Reshaping a minibinder against a bacterial chaperone ATPase

The binder covers a mostly helical surface where a patch of leucines is bordered by acidic and polar side chains. This surface belongs to an ATPase with chaperone activity from Pseudomonadota, and the sequence shown may be just one domain of it.

Target: MFVPMDGEDQQTEIPSSFLALYADARQRLREPLAVVRQRYELCEDLAQLLTGQALGLSQSGTVSDQEVLQRCLAGLRNADSGLSAAEAGWAVQRLAELLGWGWPEPGPQPD

Starting design, a helical minibinder of 69 residues: SEEELREELRMRLYALIAFLAVVMPIAIEEIVEKFDGGPGEKERLRRALMEIKREIITRLFEEVERALA

Modelled complex:
Amino acid sequence: MFVPMDGEDQQTEIPSSFLALYADARQRLREPLAVVRQRYELCEDLAQLLTGQALGLSQSGTVSDQEVLQRCLAGLRNADSGLSAAEAGWAVQRLAELLGWGWPEPGPQPD
Amino acid sequence: SEEELREELRMRLYALIAFLAVVMPIAIEEIVEKFDGGPGEKERLRRALMEIKREIITRLFEEVERALA
């Protein structure tokens, strides 16, 4: 039997929220899976790196958790970050998840 | 494989550079806020520091690409 086992989801450790960034209207990836995985790992690493800085800013008492996340988003949406606007949004949402902070999914963002 | 390891290193270095792209503006705003000058002088300083940051970040991406090409 050549039919893949239900283990196909095991090869895609990439969250569905990240896969959606690279999916077209028919749910097909616009880039090879290996490329999408590399982008996911980049954005996940970035979110993890940002946790220390974000906590430091929040604990200083000078800015709210929401303002910290907004500043991170603004920095990543800068053209020199190497991320798309969609990837920046995903990374900040992931950062908020890692910190246990509320971060409502934003509406349409300018690219 | 060596190629797979090279690509993994590239992505981790890109994540570090993107991290700098976030933290440098935060530090720049702190510097500008503490600068003893009027609003026009502060805006000029901010613009200059942001341009320096852009140049550093751009150069870092270029160096990683050249080193790992």

All structures and binding effects here are computed rather than measured, and may be mistaken. Each round mutates the running best, initially the starting design. Mutated positions always belong to the binder.

Q: In round 1, Y14 rests on target L42 and A21 on target S81. What does Y14R/A21G do?

A: Computed binding goes down, and no reliable pose emerges. Losing an aromatic ring beside a leucine may hurt, as may a helix-loosening glycine.

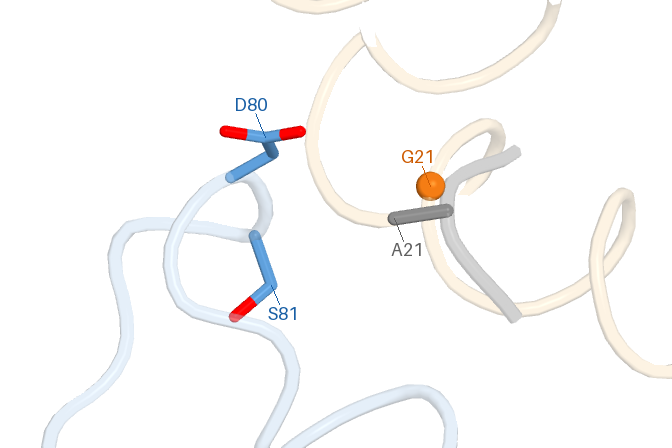
A21G near target D80 and S81, with the old side chain gray, the new one orange and target residues blue. The close-ups each come from a single predicted structure, whose polar contacts are dashed; the discussion ignores those that don't recur across predictions.

Q: On the binder's second helix, K53 forms a salt bridge with target D80, which R54 only grazes. How does K53H/R54H fare?

A: It ranks worse, with its placement uncertain. Histidine is shorter and mostly neutral, so it probably cannot replace the attraction to the aspartate.

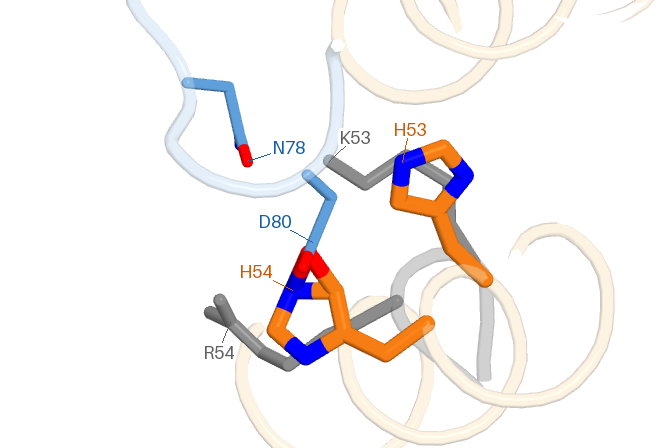
K53H/R54H near target N78 and D80.

Q: L16, A18 and F61 lie against target L49, L46 and S81, respectively. What follows from L16D/A18M/F61M?

A: Computed binding goes down sharply, leaving no trustworthy pose. A charge against leucine and crowding at position 18 are both plausible causes.

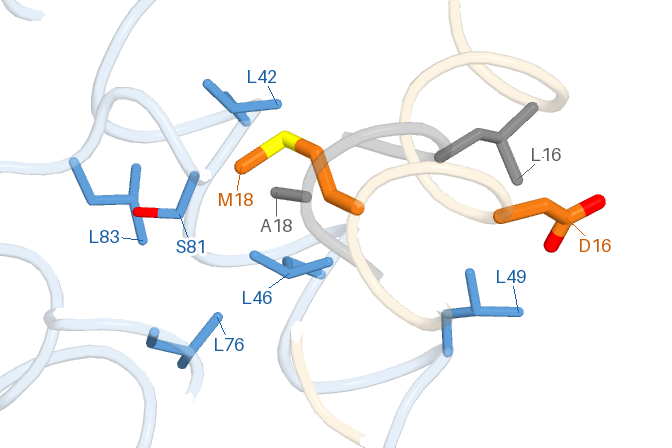
L16D/A18M with target residues including L42, L46 and L49.

Q: R12 pairs with target D45, A15 touches the same aspartate, and V22 nestles among target L50, C72 and L76. What about R12E/A15I/V22L?

A: This is expected to be a far weaker binder. Its contacts are unresolved, but glutamate likely repels target D45, and the larger hydrophobic side chains may not fit.

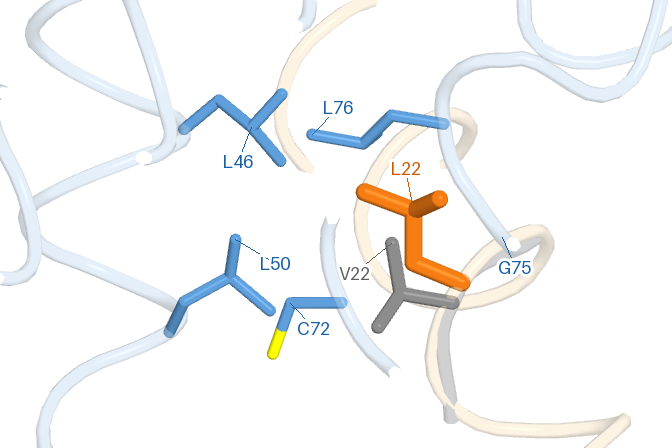
V22L laid onto the earlier pose, near target L50, C72 and L76.

Q: M11 touches target Q38. What happens when it changes along with A15 and V22, in M11N/A15W/V22T?

A: The design ranks far worse and cannot be placed with confidence. Tryptophan may be too bulky, while threonine brings a hydroxyl into greasy surroundings.

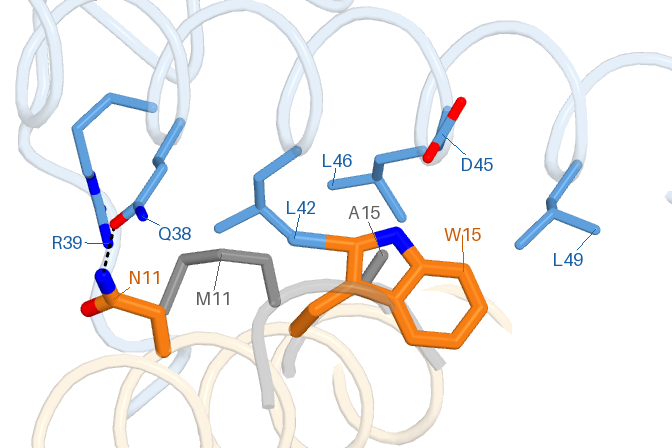
M11N/A15W with target residues including Q38, L42 and D45.

Q: Round 6 returns to the residues touching target L49, L46 and S81. How does L16P/A18G/F61W do?

A: It is predicted to diminish binding. There is no dependable pose to inspect, but proline and glycine could both destabilize the binder's first helix.

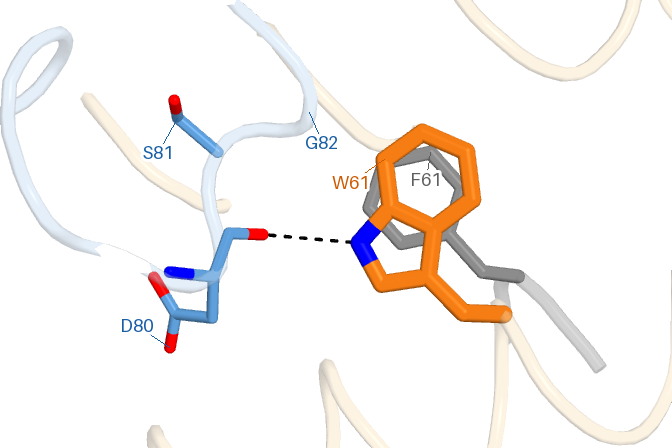
F61W near target D80, S81 and G82.

Q: F19 spans target L49, L50 and Q53, while K53 pairs with target D80. What comes of F19L/K53Y?

A: Computed binding goes far down, and the docking is uncertain. Tyrosine removes the charge needed for the salt bridge, and leucine probably covers less of the target than the ring does.

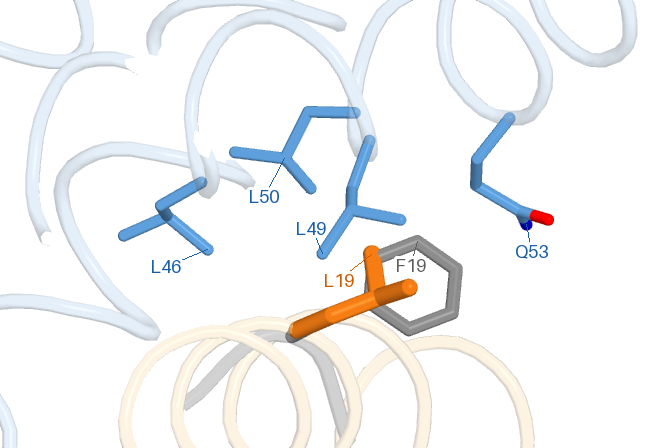
F19L laid onto the earlier pose, near target L46, L49, L50 and Q53.

Q: A15 meets target D45, A21 meets target S81, and V22 sits by target L50, C72 and L76. What is the effect of A15V/A21R/V22T?

A: A much weaker binder is expected, with no settled pose. Extra bulk at two alanine sites or polarity at position 22 could be responsible. The starting design remains the running best.

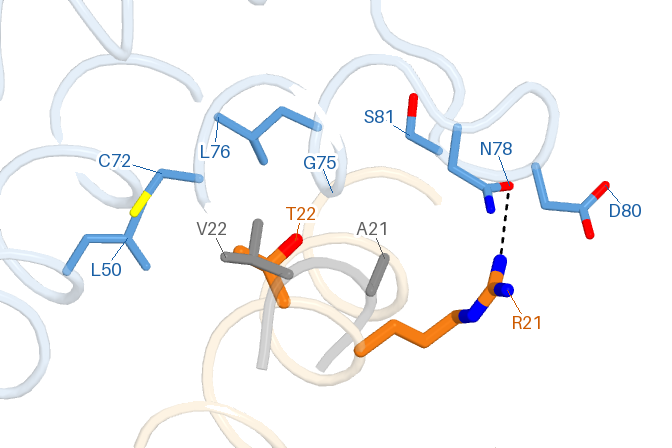
A21R/V22T with target residues including L50, L76, D80 and S81.

Q: M11 touches target Q38, F19 covers target L49, L50 and Q53, and P25 has no steady partner. Where does M11R/F19Y/P25F land?

A: It ranks far better and becomes the running best. R11 lies along target E41 and L42 and forms salt bridges with E41 and D45. Y19 keeps both leucine contacts, and F25 settles on target A74 and G75. Binder K53 gains a hydrogen bond to target N78, while A21 eases away from target S81. Charge pairing, wider coverage and removal of a helical proline may all contribute.

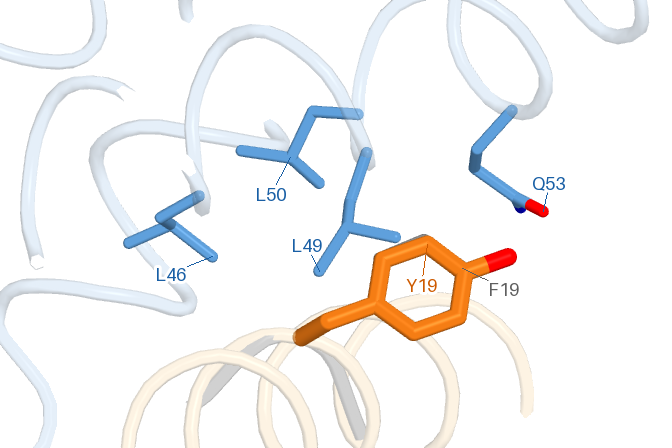
F19Y near target L46, L49, L50 and Q53.

Q: With F25 now on target A74 and G75, and F61 still on target S81, what does F25L/F61Y do?

A: It is predicted to diminish binding greatly. L25 keeps only target G75, and binder I26 loses target L57. Y61 hydrogen-bonds to the backbone of target S81, and binder V22 and R54 gain contacts, but these apparently fail to offset the lost packing.

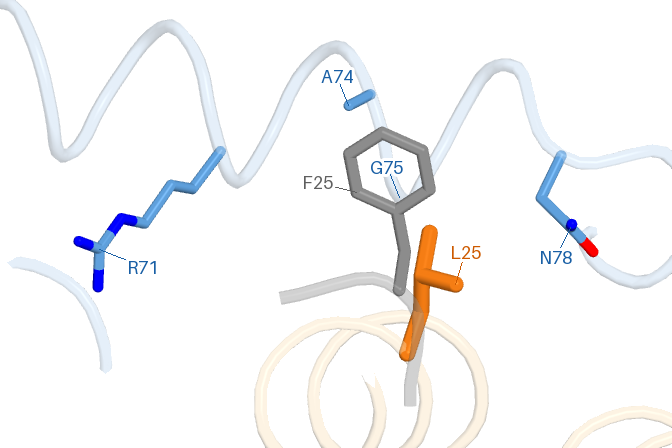
F25L near target R71, A74, G75 and N78.

Q: A15 lightly brushes target L42, D45, L46 and L49, and A18 rests on L46. How does A15V/A18P compare?

A: Computed binding goes down. V15 presses on target L42, D45 and L46, and P18 on target L46, S81 and L83, yet binder R11 loses target E41 and L42. Added bulk or a proline distortion may pull the arginine away.

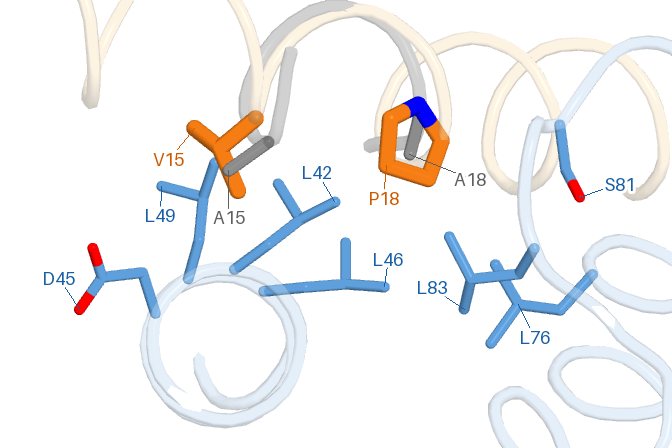
A15V/A18P with target residues including L42, D45, L46 and S81.

Q: A21 only skims target D80 and S81, and F61 leans on S81. What results from A21S/F61R?

A: The pair is predicted to boost binding and is carried forward into the running best. S21 contacts target D80, and R61 hydrogen-bonds to the backbone of target D80 and S81. Nearby, binder V22 trades target C72 for G75, F25 adds target N78, and binder R54 replaces I57 against target D80. R11 loses its bridge to target D45. Polar side chains plausibly suit this polar edge, though neither mutation is tested alone.

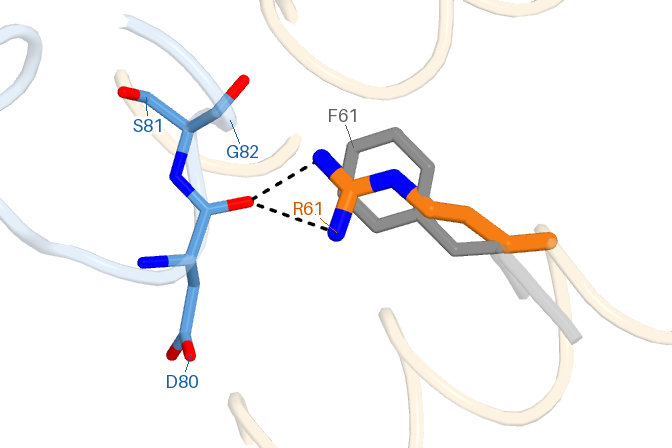
F61R near target D80, S81 and G82.

Q: R11 engages target E41 and L42, Y19 covers target L49 and L50, and F25 lies on target A74, G75 and N78. What about R11M/Y19K/F25H?

A: It ranks worse, and the binder shifts. M11 returns to target Q38, H25 keeps target G75 and N78, and K19 turns toward target L42 and L46, forming a salt bridge with D45. Despite some other new contacts, binder A18, V23 and I26 lose their former partners, which may outweigh the gains.

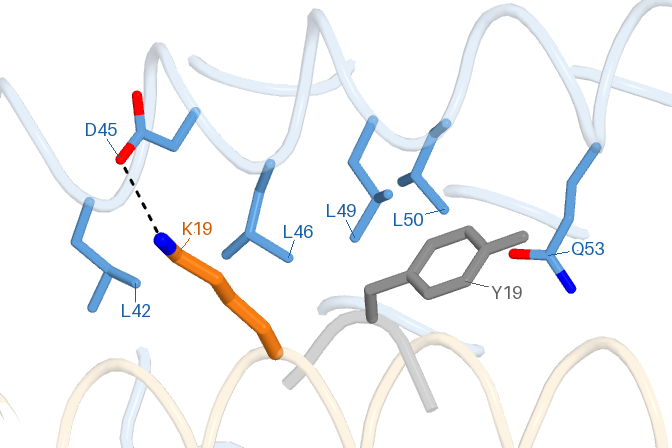
Y19K with target residues including L42, D45, L46 and L49.

Q: A15 sits lightly against target D45 and neighboring leucines, and F25 covers target A74, G75 and N78. How does A15Y/F25L fare?

A: Computed binding goes down steeply, with no credible pose. Tyrosine may wedge the helices apart, while leucine probably covers less than phenylalanine.

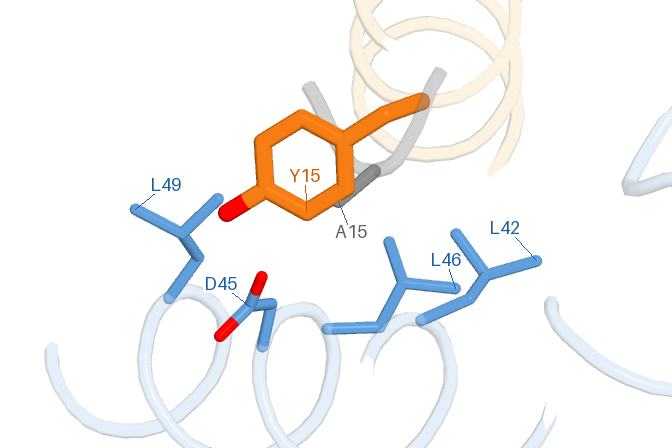
A15Y near target L42, D45, L46 and L49.

Q: V23 touches target Q53, and A15 has the same light contacts. What does A15N/V23L bring?

A: The design is expected to be a far weaker binder. In a shifted pose, N15 meets target L42, L23 meets target L49 and Y19 adds target L46, while R11 loses target E41 and L42. The larger side chains may force this rearrangement.

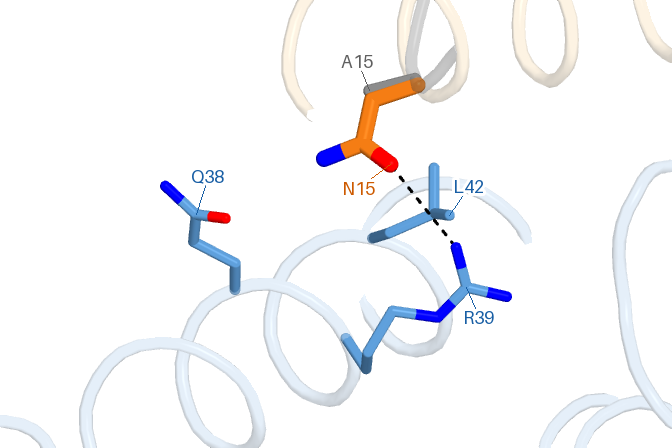
A15N near target Q38, R39 and L42, with the old binder laid onto the new pose.

Q: A18 rests on target L46, and F25 on target A74, G75 and N78. What happens with A18K/F25L?

A: It ranks far worse, and its position is unresolved. Lysine likely fits poorly among the target's leucines, although F25L could also account for the loss.

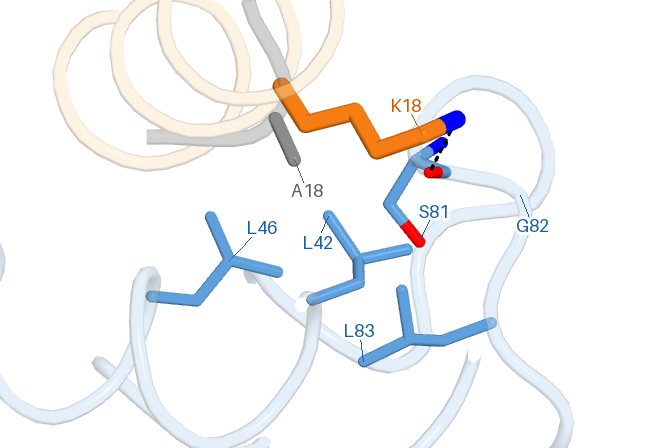
A18K with target residues including L42, L46 and L83.

The overall best comes from round 12. It carries M11R/F19Y/A21S/P25F/F61R, ranks far better than the start and has a confidently predicted interface.

Final design: SEEELREELRRRLYALIAYLSVVMFIAIEEIVEKFDGGPGEKERLRRALMEIKREIITRLREEVERALA

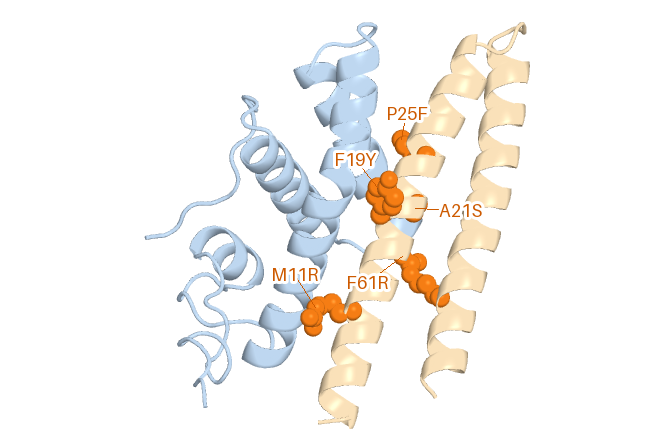
The final complex, with the target pale blue, the binder pale orange and side chains that differ from the start as orange spheres.

Because every round changes several residues, preferences at single positions are inferences. The predictions favor a hydrophobic center on the binder's first helix: alanines at 15 and 18, an aromatic ring at 19 over target L49 and L50, and valine at 22 against target L50, G75 and L76. Binder V23 and I26 extend this face to target Q53 and L57, and phenylalanine at 25 covers target A74, G75 and N78.

Around that center, they favor positive and polar side chains: binder R11 and R12 toward target E41 and D45, and binder S21, K53, R54 and R61 around target N78, D80 and S81. They disfavor combinations that enlarge positions 15 or 18, replace V22 or F25, put charge against the leucines, remove the charge of R12 or K53, or add proline or glycine to the first helix.